Q: What surface of the target does the binder cover?

A: The target is acylphosphatase from Enterococcus dongliensis, and the 90-residue minibinder covers one helix face, nearby loops and the end of the chain. All structures and outcomes here are computed predictions, untested by experiment.

Q: Where do its helices sit, given these starting sequences?

Target: MKMHFNITGRVQGVGFRYTTYQLAVEIGVTGTVKNEADGSVTIEAVGTSEQIEQFLTRLKNPQNPFAKVKHIEQYEDPTIKDFDKFSVVY

Binder: GFDEVARRAYEIMKRYLSPDFKLEDVDRFFREVYRLFLENGFYELARSMRRIYEEAIEKYRKGELKDAQDIGDFMAVELYMALRAYRRRQ

Here is the predicted structure of the unmutated complex.
Amino acid sequence: MKMHFNITGRVQGVGFRYTTYQLAVEIGVTGTVKNEADGSVTIEAVGTSEQIEQFLTRLKNPQNPFAKVKHIEQYEDPTIKDFDKFSVVY
Amino acid sequence: GFDEVARRAYEIMKRYLSPDFKLEDVDRFFREVYRLFLENGFYELARSMRRIYEEAIEKYRKGELKDAQDIGDFMAVELYMALRAYRRRQ
Repeated sequence: MKMHFNITGRVQGVGFRYTTYQLAVEIGVTGTVKNEADGSVTIEAVGTSEQIEQFLTRLKNPQNPFAKVKHIEQYEDPTIKDFDKFSVVY
Repeated sequence: GFDEVARRAYEIMKRYLSPDFKLEDVDRFFREVYRLFLENGFYELARSMRRIYEEAIEKYRKGELKDAQDIGDFMAVELYMALRAYRRRQ
């Protein structure tokens, strides 16, 4: 399963990319996370349906007190490449 | 032991999650984690932490990391992986 996520809220400058990275490694999701110029965060995620569902559930409720997810736009995107790891894009 | 020291290292590094984290804080947090590892006899991890810090500074000079939050995320990602690798060899 290959998913595109765009996340809006207080998600830049608060370590959200790192906490997303840690979550992805813990669950076994591969892909990327990056900050966008408009203040949002984009994630490309590859995994099983179960892994993606667990990942999404955890993303909605960040444990970081400075991060707040307001909205997640999501869709399946079969053009996302396969990844051998999860990476933060700087 | 190792698990307690790793937990303490994560707590120190998480201080970058504050929106107030600035460039002048980077050196202080590196030294706190580095000292933690040295004082508890984890010399390989201390060397890894120094290398991570040096890489972060070099990437910042090259423009590959744009600000203190990029540096914090980079160092946290690299530290997380170093601690995971160390645990797997135990």

A: Its fourth helix lies along the target helix bearing Arg17, Tyr18 and Tyr21. Its first helix and the following loop approach target Gly15 and Phe66.

Q: Binder Val77, in the fourth helix, rests against target Tyr21. Would V77W be a gain or a loss for binding?

A: A large predicted loss. The mutant has no reliable bound arrangement, probably because tryptophan is too bulky for this spot. The starting design remains the parent, the best so far on which each mutant builds.

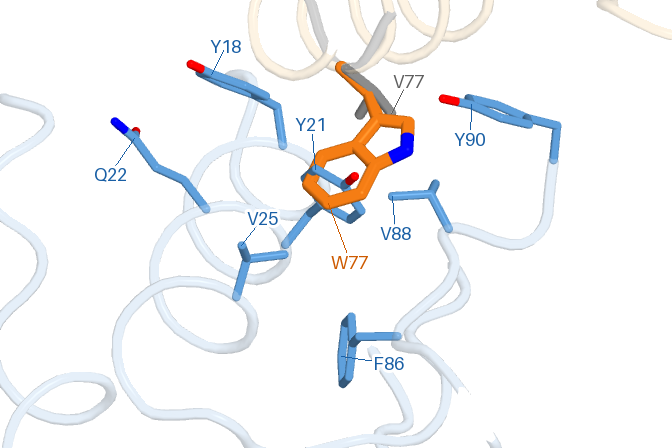
V77W on the parent's pose near target Tyr18 and Tyr21, with the old side chain gray, the new orange and target residues blue. Only one of the repeated predictions is pictured each time, with dashes for its possible hydrogen bonds; only those that persist from model to model count as bonds in the text.

Q: Binder Gln69 touches target Gly13, and Val77 meets target Tyr21. What's the verdict on Q69L with V77S?

A: Unfavorable: far weaker predicted binding, with no dependable placement. Serine may give up nonpolar packing, but either substitution could be responsible.

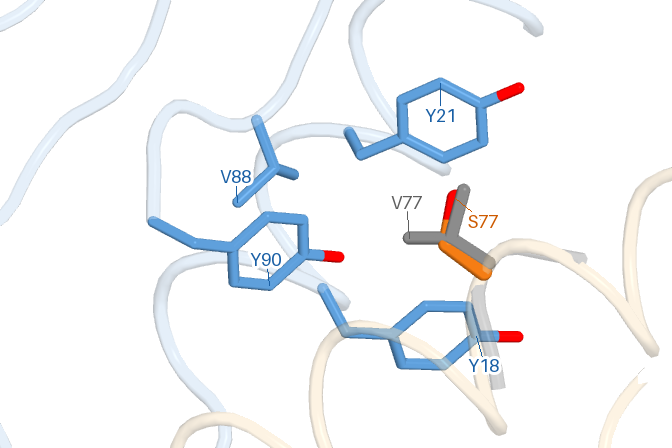
V77S on the parent's pose, near target Tyr18 and Tyr21.

Q: Binder Glu64, in a loop, only grazes target Tyr90. Is E64M a good idea or a bad one?

A: A bad idea; predicted binding drops sharply. Methionine grazes the same tyrosine, so the contacts don't explain it.

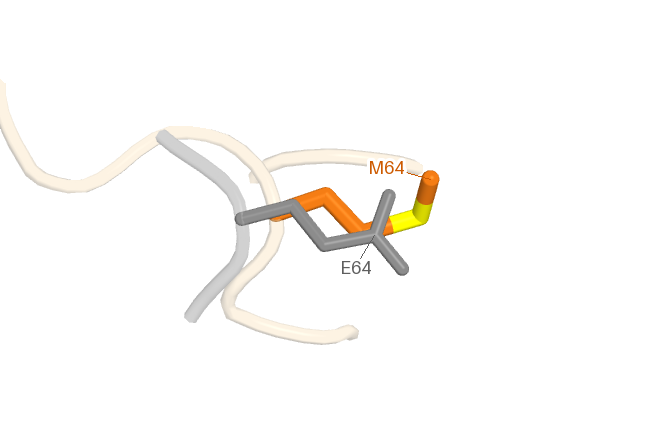
E64M, with no target residue close enough to draw.

Q: Next door, binder Leu65 leans on target Tyr90. Would L65E be a gain or a loss?

A: A large predicted loss, with no credible complex. A charged carboxylate is probably a poor replacement for leucine against an aromatic ring.

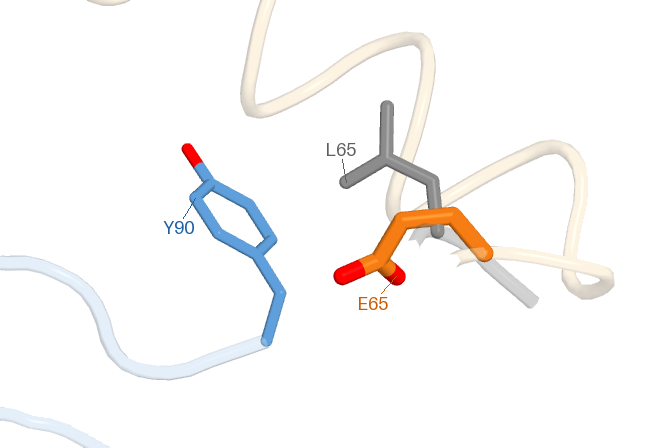
L65E on the parent's pose, beside target Tyr90.

Q: Binder Ala76 contacts target Tyr18, and Val77 contacts target Tyr21. What's the verdict on A76V with V77F?

A: Unfavorable: much weaker predicted binding, and the placement becomes uncertain. Phenylalanine may crowd the site as tryptophan seems to, though valine's branching could also strain the helix.

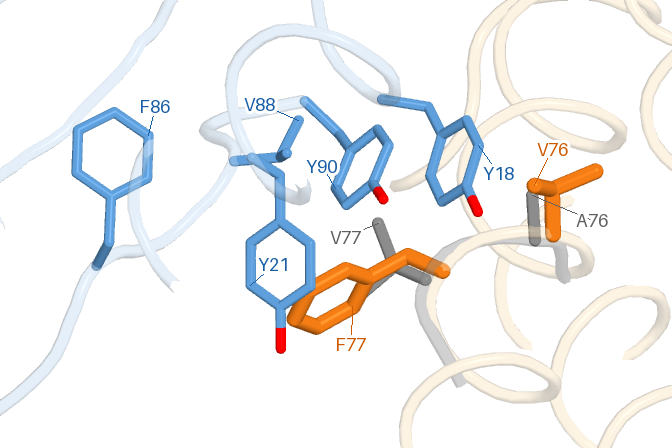
A76V and V77F on the parent's pose, near target Tyr18 and Tyr21.

Q: Binder Gln69, early in the fourth helix, sits against target Gly13. Good idea or bad to make Q69H?

A: Good idea; predicted affinity rises. Histidine keeps the contact and adds a hydrogen bond to that glycine's backbone. Glycine leaves its backbone accessible, which likely suits a polar ring. This mutant becomes the parent.

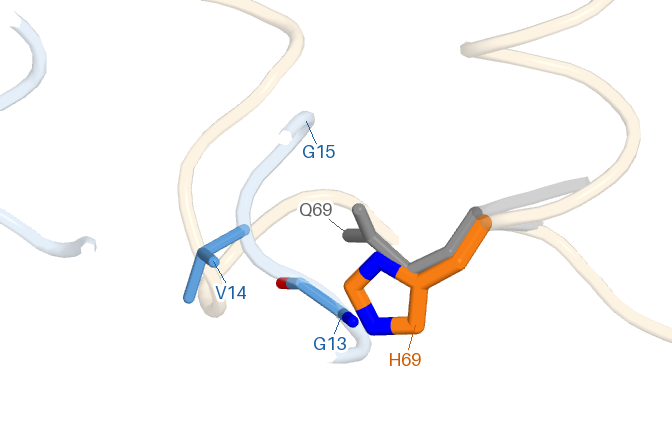
Q69H beside target Gly13, Val14 and Gly15.

Q: Binder Tyr80 spans target Tyr18, Tyr21, Gln22 and Val25. Would Y80F be a gain or a loss?

A: Neither one, as predicted. Phenylalanine touches the same residues, suggesting that the ring matters more than the hydroxyl. The parent keeps tyrosine.

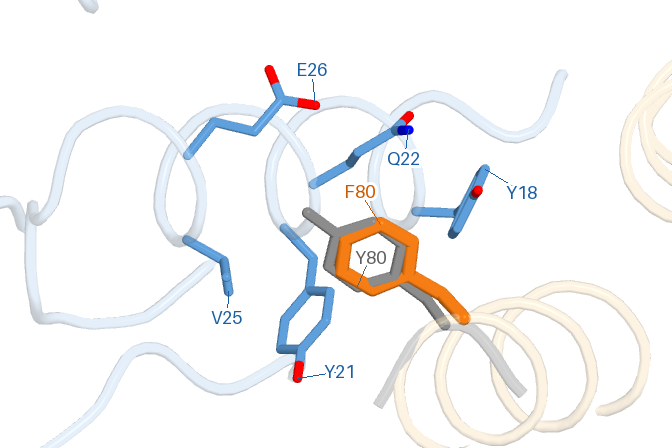
Y80F among target Tyr18, Tyr21, Gln22 and Val25.

Q: Binder Asp70 forms a salt bridge with target Arg17 and touches target Tyr90. What's the verdict on D70I?

A: Unfavorable: far weaker predicted binding, without a trustworthy bound structure. Isoleucine cannot pair with arginine's positive charge, which probably accounts for the loss.

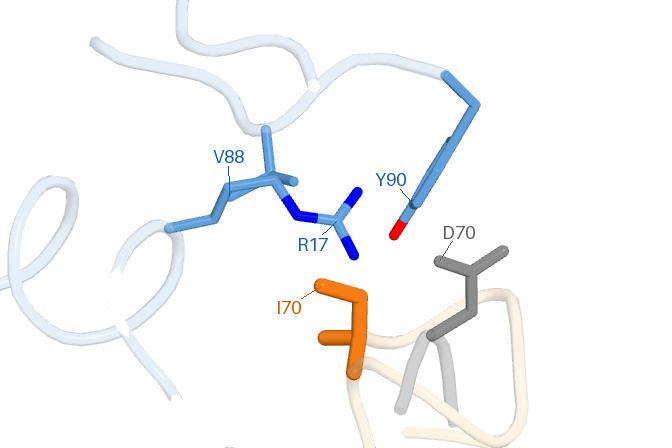
D70I near target Arg17, Val88 and Tyr90.

Q: Binder Ala76 offers target Tyr18 only a methyl group. Is A76F a good idea or a bad one?

A: Neither, really; predicted binding holds steady. Phenylalanine meets that tyrosine, but binder Leu17 loses touch with it, so one contact may simply replace another. The parent is unchanged.

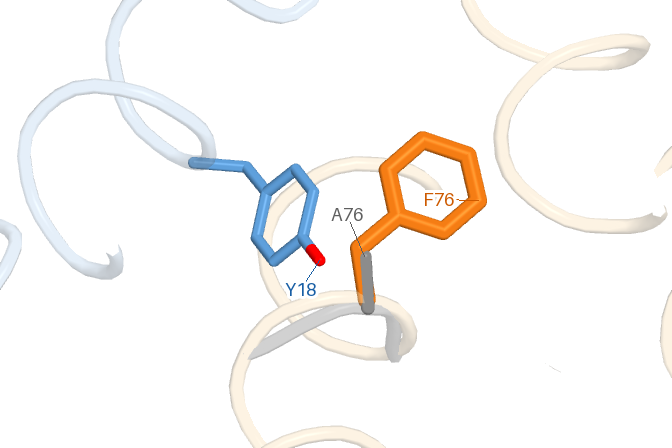
A76F beside target Tyr18.

Q: Binder Leu65 and Phe74 both press on target Tyr90, and Phe74 makes a backbone hydrogen bond to it. Would L65V with F74Y be a gain or a loss?

A: A large predicted loss, although those interactions survive. Binder Met13 and Leu17 leave target Tyr18, and binder Pro19 leaves target Val14. Meanwhile, binder Tyr16 reaches target Gly15 and Tyr18, and binder Asp73 reaches target Tyr90. The rearrangement may be costly, but neither substitution can be singled out.

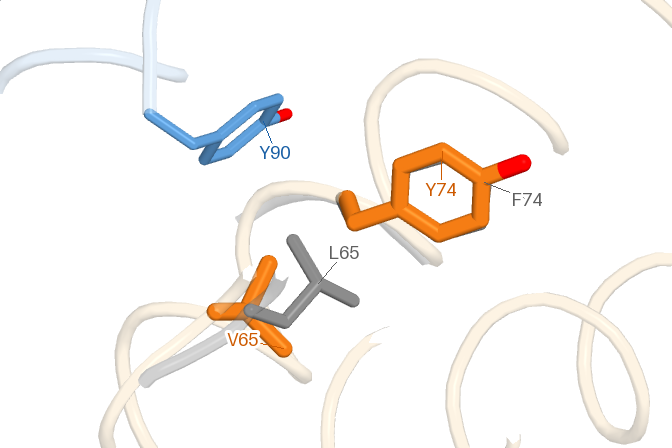
L65V and F74Y around target Tyr90.

Q: The parent still has Ala76 against target Tyr18. What's the verdict on A76L?

A: Favorable: stronger predicted binding. Leucine lies against the tyrosine, and binder Leu17 gains a contact with target Asn64. Leucine suits helices and plausibly covers more of the ring than alanine, without displacing a neighbor as phenylalanine seems to. A76L joins the parent.

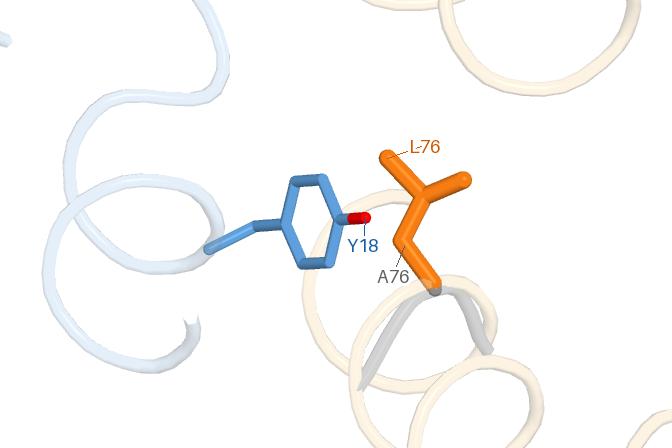
A76L beside target Tyr18.

Q: Binder Leu17, in the first helix, now touches target Tyr18 and Asn64. Good idea or bad to make L17M?

A: Good idea; predicted affinity rises. Methionine gives up target Asn64 but keeps Tyr18 and adds Gly15, Thr19 and Phe66. A flexible, unbranched chain probably fits better between the target's helix and loops. L17M is carried forward.

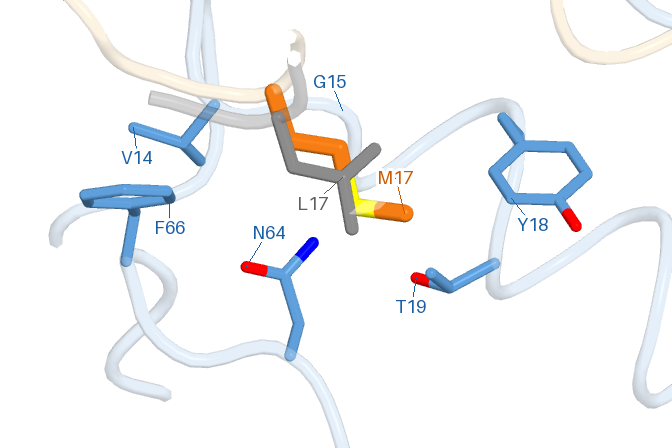
L17M among target Gly15, Tyr18, Thr19, Asn64 and Phe66.

Q: Binder Glu64 skims target Tyr90, while Tyr80 covers target Tyr18, Tyr21, Gln22 and Val25. Would E64L with Y80H be a gain or a loss?

A: A predicted loss. Leucine still only skims its tyrosine, and the smaller, more polar histidine no longer reaches target Val25. That could matter, but replacing binder Glu64 with methionine is costly on its own, so either substitution may contribute.

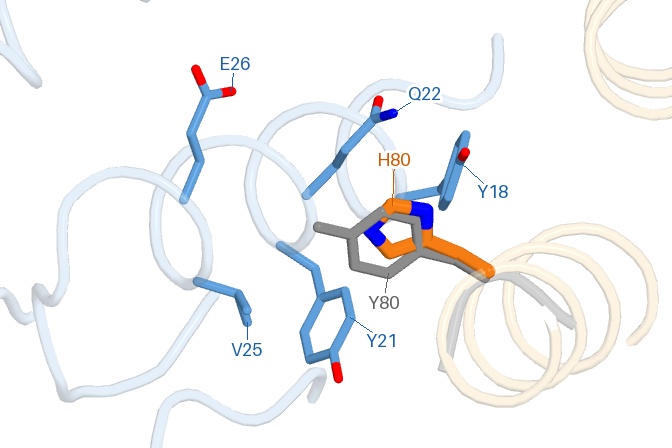
Y80H near target Tyr18, Tyr21, Gln22 and Val25.

Q: Binder Tyr16, in the first helix, has no consistent contact with the target. What's the verdict on Y16S?

A: Indifferent: no real predicted change, so the parent stays. Serine makes no lasting contact either. Binder Met17 gains target Asn64, binder Met13 and Met17 lose target Tyr18, and binder Pro19 loses target Val14, apparently at little net cost.

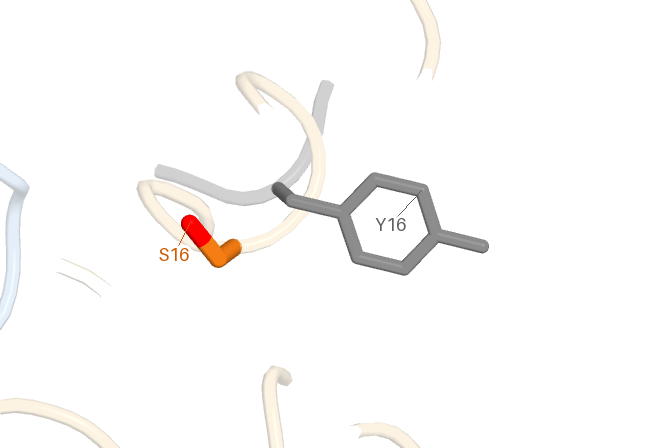
Y16S, with no target residue close enough to draw.

Q: Binder Asp73 lies against target Arg17 in a salt bridge, and Leu76 meets target Tyr18. Is D73P with L76Y a good idea or a bad one?

A: A bad idea; predicted binding falls steeply and the binder shifts. Proline now touches target Gly15 and Phe66, while the new tyrosine only brushes target Gln22. Binder Met13 and Met17 leave target Tyr18, which binder Leu65 now meets. Proline removes the charge pair and may distort the helix, though its effect cannot be separated from the tyrosine's.

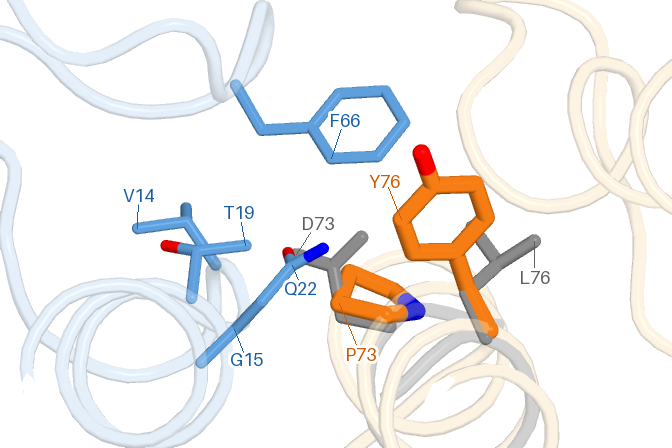
D73P and L76Y near target Gly15, Gln22 and Phe66, with the parent laid onto the mutant's pose.

Q: Binder Arg8, in the first helix, makes no persistent target contact. Would R8K be a gain or a loss?

A: Neither one, by prediction. Lysine keeps the positive charge and also stays off the interface, so there is likely little to change. The parent keeps arginine.

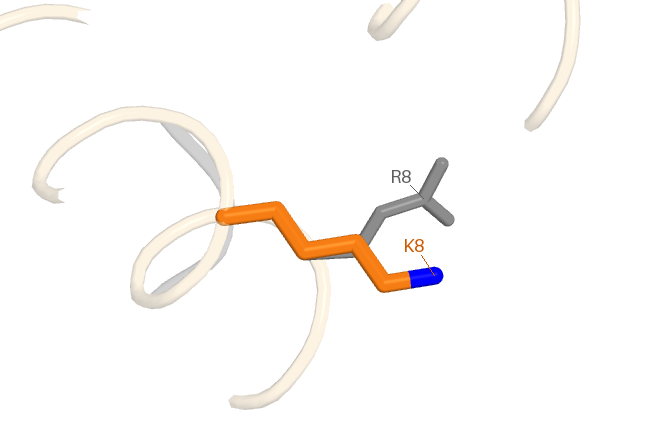
R8K, with no target residue close enough to draw.

Q: Binder Met17 nestles among target Gly15, Tyr18, Thr19 and Phe66. What's the verdict on M17Q?

A: Indifferent: predicted binding is about the same. Glutamine loses target Thr19, keeps the others and hydrogen-bonds to target Asn64. Similar reach and flexibility may let it trade packing for a polar contact. The parent keeps methionine.

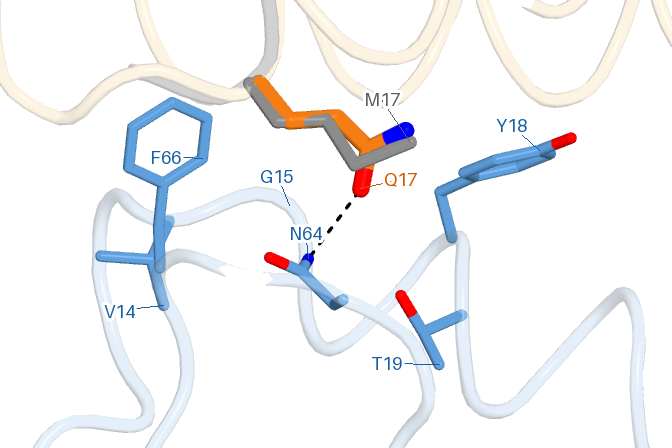
M17Q among target Gly15, Tyr18, Thr19, Asn64 and Phe66.

Q: Neither binder Tyr16 nor Gly72, in the fourth helix, regularly touches the target. Good idea or bad to combine Y16S and G72R?

A: Good idea; predicted affinity rises, and both are kept. Arginine hydrogen-bonds to the backbone of target Gly13, while serine stays off the interface. Binder Lys14 also gains target Pro65, and binder Met17 gains target Val14. Since Y16S alone is neutral in the same parent, G72R probably drives the gain, through its long reach and perhaps a steadier helix than glycine allows.

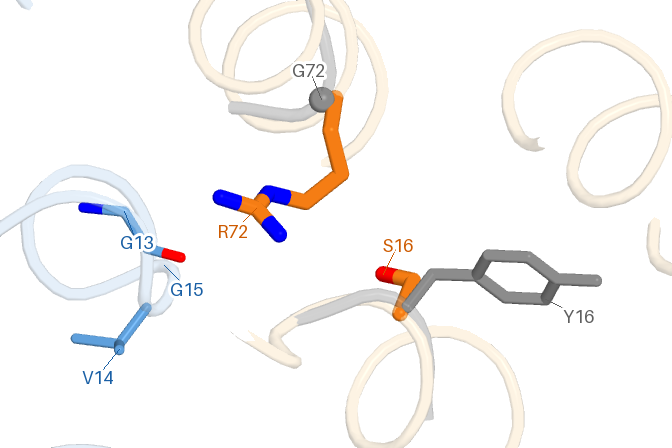
G72R and Y16S, with target Gly13, Val14 and Gly15.

Q: Which design comes out best overall?

A: That last mutant, carrying Y16S, L17M, Q69H, G72R and A76L. It is predicted to bind far better than the starting design, with a confidently modelled interface.

Final binder: GFDEVARRAYEIMKRSMSPDFKLEDVDRFFREVYRLFLENGFYELARSMRRIYEEAIEKYRKGELKDAHDIRDFMLVELYMALRAYRRRQ

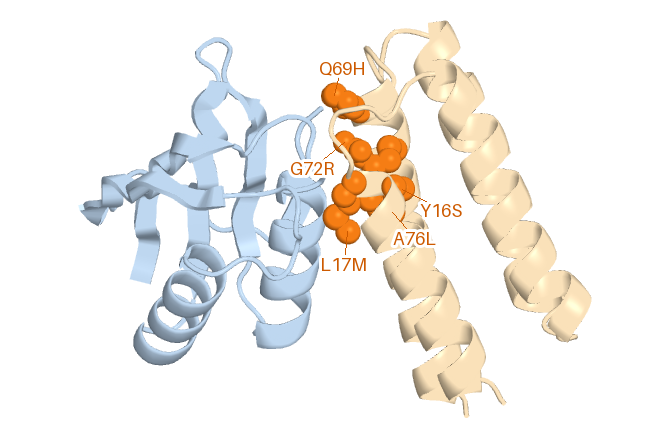
The whole final complex, with the target pale blue, the binder pale orange and side chains that differ from the start as orange spheres.

Q: What does this target want from a binder?

A: The predictions favor nonpolar side chains of the appropriate size along the target's helix. That means leucine at binder position 76 against target Tyr18, a compact valine at 77 against target Tyr18 and Tyr21, and tyrosine or phenylalanine at 80 reaching target Val25. Binder Met81 and Arg84 extend this patch, though neither is varied.

Toward the target's loops, they favor flexible methionine or glutamine at binder position 17, with histidine at 69 and arginine at 72 beside target Gly13. In the final model, the arginine supplies the hydrogen bond to that backbone and the histidine makes a packing contact. They also favor keeping binder Asp70 and Asp73 paired with target Arg17, and binder Leu65 and Phe74 on target Tyr90, although the evidence for binder positions 73 and 74 comes only from paired substitutions.

Binder positions 8 and 16 appear tolerant of the changes tried. The predictions argue against a bulky ring at 77, a negative charge at 65, losing the acid at 70 and probably proline at 73. They also disfavor a nonpolar replacement for binder Glu64, however marginal its contact looks.